Interviewer: The target is RsbW, a serine/threonine-protein kinase from Pseudonocardia, possibly just one domain of it.

Its sequence: MTAEPNTTEPWLSLVVDASPALLAVVRGGIEAWLRNLRWRPEDIAPVVSAVSEAAGNAMEHAYRTEEPGTVTVDLAVERTSAGRRVCVEVSDRGSWRPAGSEPGRGNGIALMSALMAEVRVDARPEGTTVHLCSPWLHPG

Our starting binder, a nanobody: DVQLQESGGGLVQAGGSLRLSCAASGSVDDFNIMGWWRQAPGKEREFVARILSSGSTDLADSVKGRFTISIDSAENTLALQMNRLKPEDTAVYYCFAFNDNIYWGQGTQVTVSS

Predicted complex (target, then binder):
């Protein structure tokens, strides 16, 4: 059995200032990256929408404090004999955010969970990480 | 705007079956994802099943092997076949669809008695 992890699969890391105006850069970056990897448009749209919700929530928290911060969007492809998927982590460093100020209350978590097969939110005083994975896409 | 209408809910004994349907005002083939969520009294809404435009399906672990999701393009409906129903399946079942916006139906009640 090989010990090699799937580190050879495509990955992308986007780091942007936590400004709502930069959400379009995040969306465009994800779209272009997945299109270059030959994701179909109908499979790209749900990923872009779910990640936009997570990144937008992260940007809103930094905007509310008036202090500059960043949002990191890390994407990786996972592949098996059954197909491939993209997994995404959206992270921020909102270290001044009070405990109990949760992203994804209400409609945001519902949207992400409707579109992605995995959704986990780890909200801590030092920052929030949202983990998302698309459904597995079978070879066409 | 897209409208979704669920049907097929009702009262059934444990071990029984129900088939839910969701009619869409637009073509079911135009959505990237369609699926079902449910909400039991006093609980949060939870995922049940989804079907992608490719035909690939994804089901919650609690319903795998018992529920099947499908699209009937000829009747323009999404279906959820529910077999071997348990009292824990009692909930309002909501259809959803996504094609840039997410749309929800009004829900249909499923009640499974012991």
């Amino acid at each position: 059995m090989t010990a090699e992890p799937n580190t050879t699969e495509p990955w992308l890391s986007l780091v942007v200032d936590a400004s709502p105006a930069l959400l379009a850069v995040v969306r465009g970056g994800i779209e272009a990256w997945l299109r270059n990897l030959r994701w179909r448009p109908e499979d790209i749209a749900p990923v872009v929408s779910a990640v936009s919700e997570a990144a937008g929530n992260a940007m809103e928290h930094a905007y509310r404090t008036e202090e500059p911060g960043t949002v990191t969007v890390d994407l990786a492809v996972e592949r098996t004999s059954a197909g491939r998927r993209v997994c995404v982590e959206v992270s921020d460093r909102g270290s001044w955010r009070p405990a109990g100020s949760e992203p994804g209350r209400g409609n945001g978590i519902a949207l992400m969970s409707a579109l992605m097969a995995e959704v986990r939110v780890d909200a801590r005083p030092e920052g929030t990480t949202v983990h998302l994975c698309s459904p597995w896409l079978h070879p066409g | 705007d897209v409208q979704l209408q669920e049907s097929g809910g009702g009262l059934v004994q444990a071990g029984g079956s129900l088939r839910l349907s969701c009619a869409a005002s637009g073509s079911v083939d135009d959505f990237n994802i369609m699926g079902w969520w449910r909400q039991a009294p006093g609980k949060e809404r939870e995922f049940v099943a989804r079907i992608l435009s490719s035909g690939s399906t994804d089901l919650a672990d609690s319903v795998k092997g018992r529920f099947t999701i499908s699209i009937d393009s000829a009747e323009n409906t999404l279906a959820l076949q529910m077999n071997r129903l348990k009292p824990e399946d009692t909930a309002v079942y909501y259809c959803f669809a996504f094609n840039d916006n997410i749309y929800w139906g009004q829900g249909t009640q499923v009640t499974v008695s012991s």

Where is the site?

Designer: It spans the target's helical residues E42, D43, A45, P46, S49, L111 and S113 to L115, strand residue A117, and loop residues R40, M116 and P135 to H138. Numbering is sequential along each chain, without an antibody scheme. All structures and outcomes here are computed predictions; nothing about binding is measured.

Interviewer: Each round edits the reference, the best binder so far. In CDR3, F98 rests against target A45, P46, S49 and L115. Does F98V strengthen binding?

Designer: No, predicted binding gets much weaker, and the model cannot place the binder reliably. Valine is probably too small to cover the patch the ring spans.

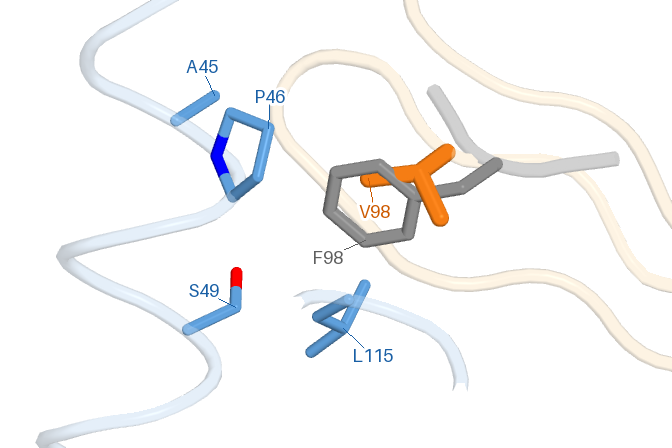
F98V beside target A45, P46, S49 and L115, with the old side chain gray, the new one orange and target residues blue. The close-ups each come from a single predicted structure, whose polar contacts are dashed; a bond that most other predictions lack is treated as absent in the text.

Interviewer: In CDR2, L52 lies against target P135, and D58 grazes target A117. Does L52M+D58V weaken binding?

Designer: Yes, sharply, in the prediction, with no dependable placement. Leucine's shape or aspartate's charge may matter, but the pair cannot be separated.

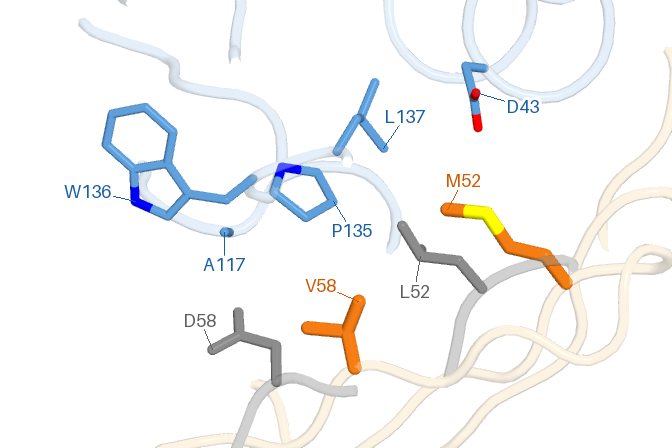
L52M+D58V near target A117, P135, W136 and L137.

Interviewer: I33, in CDR1, touches target P46 and L115. R50, in CDR2, hydrogen-bonds to the target backbone at S113, A114 and M116. S54 and D58 skim target R40 and A117. Would I33E+R50K+S54T+D58E strengthen the grip?

Designer: No, the modelled grip is far weaker and the docking uncertain. Plausibly, glutamate at 33 puts charge against nonpolar residues, and lysine cannot reproduce arginine's spread of hydrogen bonds.

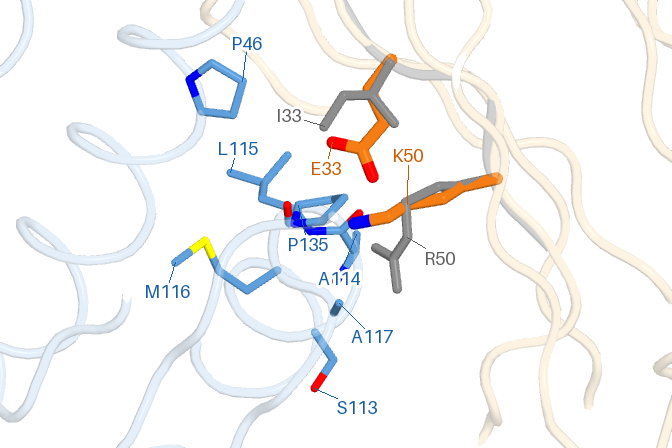
I33E+R50K laid onto the earlier design's pose, near target P46 and S113 to M116.

Interviewer: Would R50H+F96L hurt how the binder sticks? R50 holds that backbone, and F96, in CDR3, covers target A114.

Designer: Yes, it's predicted to hurt badly, leaving no convincing complex. Histidine may fall short of the backbone, though F96L could contribute too.

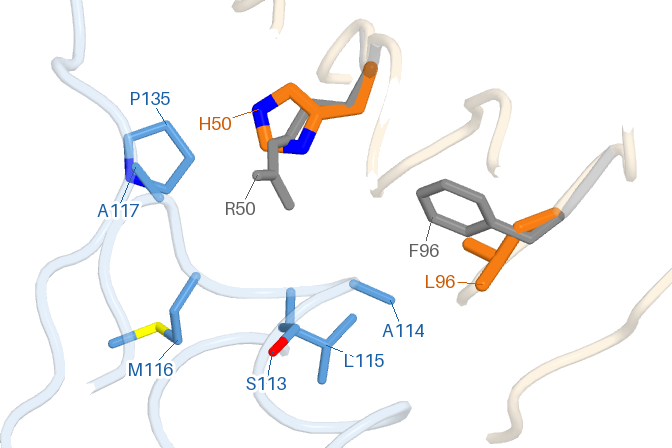
R50H+F96L laid onto the earlier design's pose, near target S113 to M116.

Interviewer: Can you tell me whether R50L+S56G damages the interface? Besides R50's bonds, it involves S56, in CDR2, which brushes target H138.

Designer: Yes, predicted binding suffers greatly, and the binder's position is unresolved. Leucine's side chain cannot hydrogen-bond. Every R50 replacement so far fares poorly, which suggests arginine matters, although each comes with other edits.

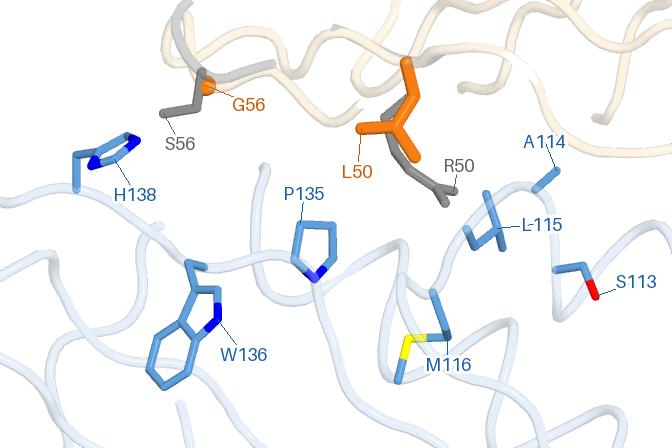
R50L+S56G laid onto the earlier design's pose, near target S113 to M116 and H138.

Interviewer: I102, in CDR3, meets target L111. In the model, does I102V tighten or loosen the complex?

Designer: Neither; the modelled complex is about as tight, so the reference stays. Valine still reaches L111, apparently making the lost methyl group dispensable.

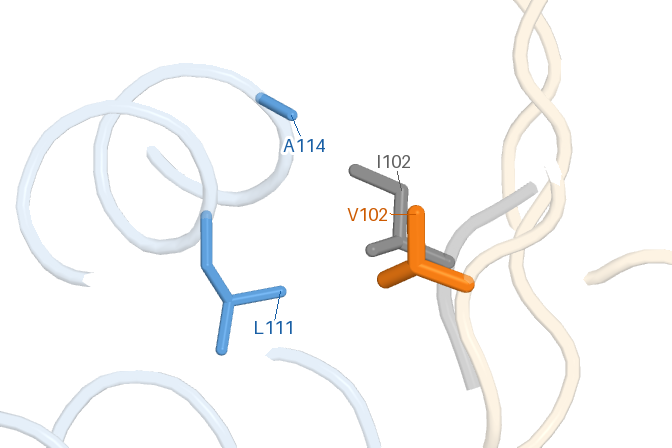
I102V beside target L111 and A114.

Interviewer: I33 sits against target P46 and L115, and L52 against P135, while S54 and D58 have only glancing contacts. Does I33F+L52M+S54G+D58N strengthen binding?

Designer: No, computed binding drops steeply, with no trustworthy arrangement. A ring may crowd position 33, but this also shares edited positions 52 and 58 with an earlier loss.

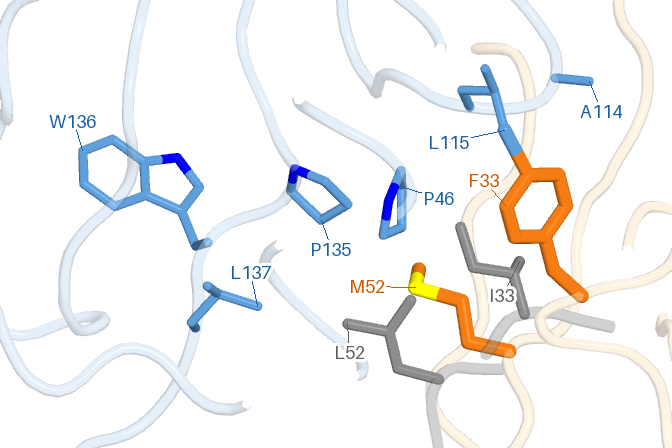
I33F+L52M near target P46, L115 and P135.

Interviewer: Does I33V+S54G weaken binding? Again, I33 touches target P46 and L115, and S54 grazes target R40.

Designer: No, it's predicted to strengthen it, and this becomes the reference. V33 keeps both partners, while G54 has no stable contact. Binder N32 gains contact with target P46, and binder S56 with target H138. Smaller side chains may let the loops settle closer, though neither edit is isolated.

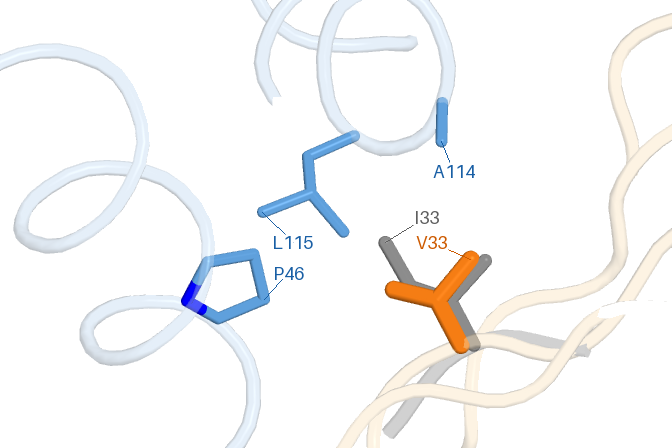
I33V beside target P46, A114 and L115.

Interviewer: S56 now hydrogen-bonds to target H138's backbone. L52 meets target P135, F98 the patch around P46, and I102 meets L111. Would L52Y+S56E+F98K+I102V strengthen the grip?

Designer: No, the predicted grip weakens drastically, and placement is unreliable. I102V was harmless alone, so suspicion falls on the others, including charged lysine facing a mostly nonpolar patch.

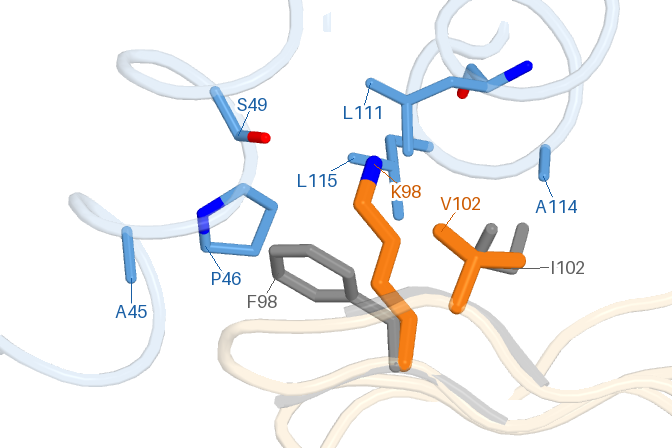
F98K+I102V laid onto the earlier design's pose, near target A45, P46, S49, L111 and L115.

Interviewer: G54 has no lasting partner, and F98 covers target A45, P46, S49 and L115. Would G54S+F98W hurt how it sticks?

Designer: No, the model shows no real effect, and the reference stands. Tryptophan covers the same residues, so the patch seems to accept a larger ring. S54 skims target R40 again, while binder S56 stops nestling against target H138.

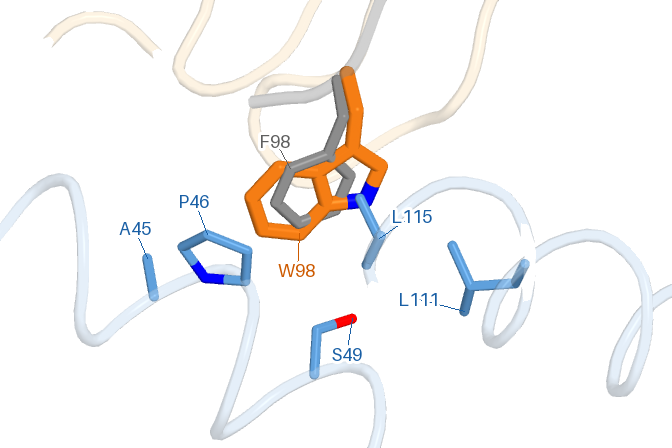
F98W beside target A45, P46, S49, L111 and L115.

Interviewer: N32, in CDR1, bonds to target E42's backbone and touches P46. L52, D58 and F98 keep their earlier partners. Does N32Y+L52M+D58V+F98Y damage the interface?

Designer: Yes, computed binding suffers heavily, with no credible docking. It includes L52M+D58V, already costly on their own, so it says little about either tyrosine.

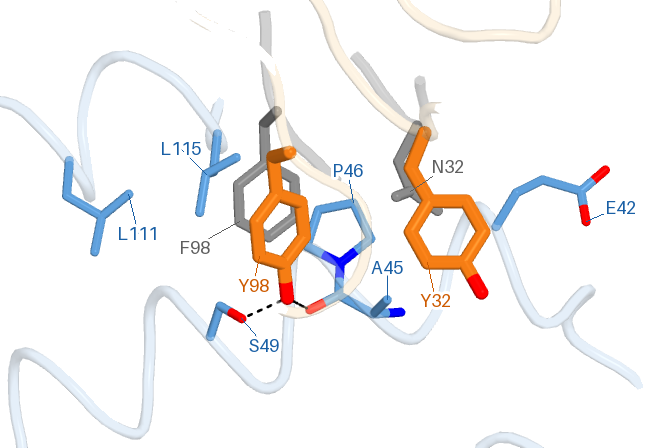
F98Y+N32Y near target E42, A45, P46, S49 and L115.

Interviewer: D30, in CDR1, and G54 make no steady contact. F98 covers the target's P46 patch, and I102 touches target L111. Does D30G+G54S+F98W+I102L tighten or loosen the modelled complex?

Designer: It tightens the modelled complex, and all four edits enter the reference. W98 and L102 keep those partners, S54 brushes target R40, G30 stays uninvolved, and binder N32 loses its contact with target P46. Since G54S+F98W was neutral, adding D30G, I102L or both apparently makes the difference. The contacts don't explain why.

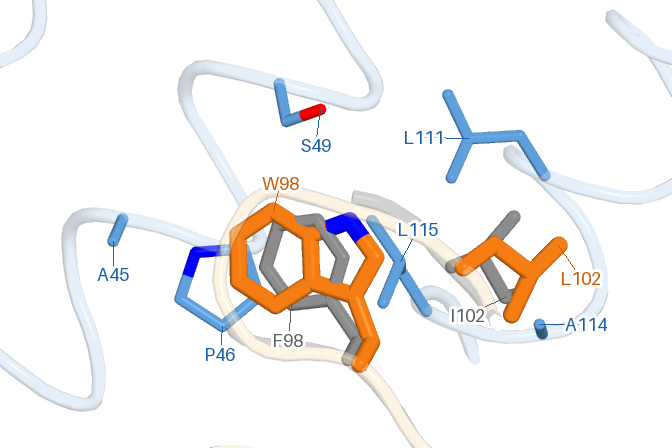
F98W+I102L near target A45, P46, S49, L111 and L115.

Interviewer: F96 rests on target A114, and W98 on A45, P46, S49 and L115. Does F96I+W98T strengthen binding?

Designer: No, predicted binding gets weaker. I96 only grazes A114, and T98 leaves the patch for target L111. Binder S54 gains target E42 and a hydrogen bond to D43, and binder D58 reaches target P135. But binder N32 loses its bond to E42, and L52 its contact with P135. Removing both rings probably lets the binder shift.

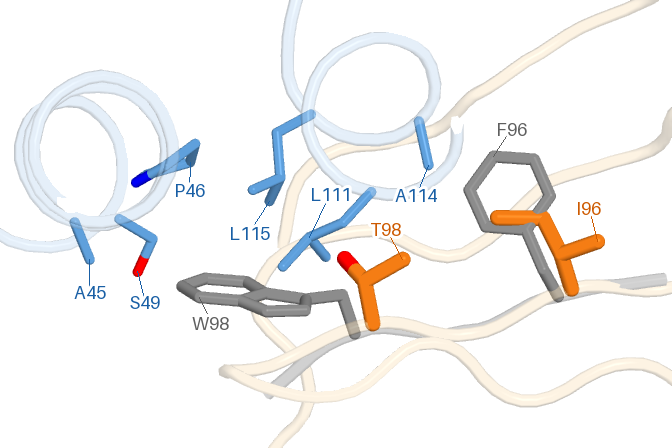
W98T+F96I near target A45, P46, S49, L111, A114 and L115.

Interviewer: V33 touches target P46 and L115, and W98 covers its patch. In CDR2, S53 skims target R40 and E42, and S56 leans on H138. Does V33W+S53N+S56I+W98F weaken binding?

Designer: Yes, severely, by prediction, and the binder finds no reliable position. Phenylalanine served at 98 before, so bulk at 33 or the CDR2 edits are likelier causes.

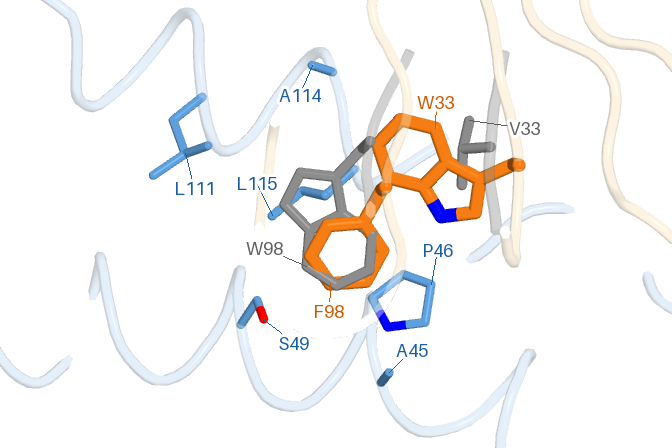
W98F+V33W near target A45, P46, S49, A114 and L115.

Interviewer: F96 lies against target A114. Would F96M strengthen the grip?

Designer: Yes, it's predicted to strengthen binding, giving a new reference. M96 touches the same alanine. Its flexible, unbranched chain may fit there better than a rigid ring, though the contacts alone don't show that.

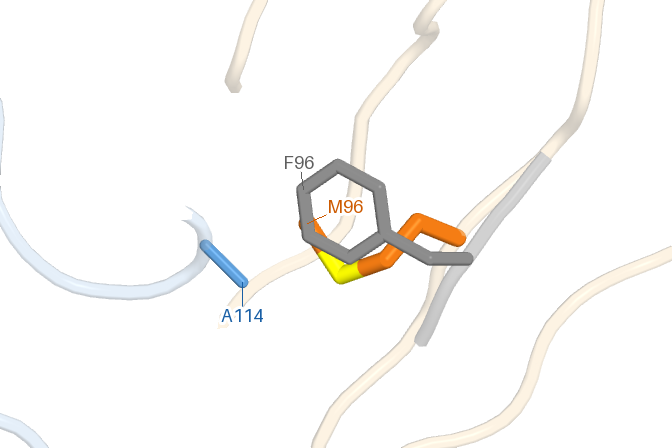
F96M beside target A114.

Interviewer: Which design is best overall?

Designer: That one, carrying D30G+I33V+F96M+F98W+I102L. It is predicted to bind far better than the start, with a confidently modelled interface.

Its sequence: DVQLQESGGGLVQAGGSLRLSCAASGSVDGFNVMGWWRQAPGKEREFVARILSSGSTDLADSVKGRFTISIDSAENTLALQMNRLKPEDTAVYYCMAWNDNLYWGQGTQVTVSS

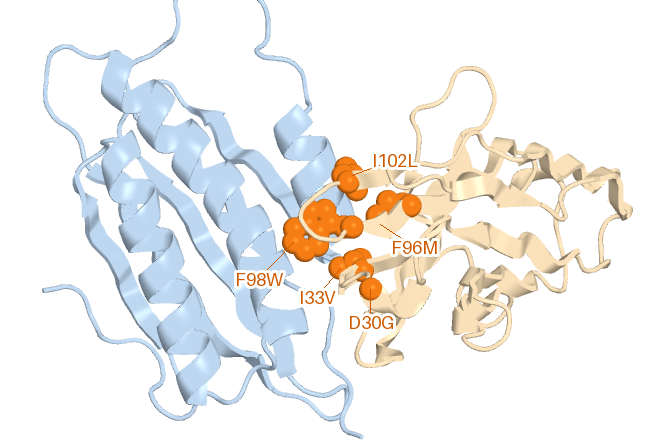
The whole final complex, with the target pale blue, the binder pale orange and side chains that differ from the start as orange spheres.

Interviewer: So what does this target want from a binder?

Designer: The predictions favor nonpolar cover for its helices. That means a large ring, tryptophan or phenylalanine, at binder 98 over target A45, P46, S49 and L115, and a compact aliphatic residue at 33 beside P46 and L115. Methionine suits 96 against target A114, and an aliphatic residue suits 102 against L111, while the framework's untested W37 covers S113 and A114.

Around that core, they favor keeping binder R50 bonded to the target's S113 and A114 backbone, N32 bonded to E42's backbone, and L52 against P135. Binder S53 adds a hydrogen bond to target R40, and S56 and T57 bond to H138.

They disfavor small or charged residues at 98, bulk or charge at 33, replacing R50, and changing L52 and D58 together. Apart from F98V, those warnings come from combined edits, so blame on any single one remains an inference.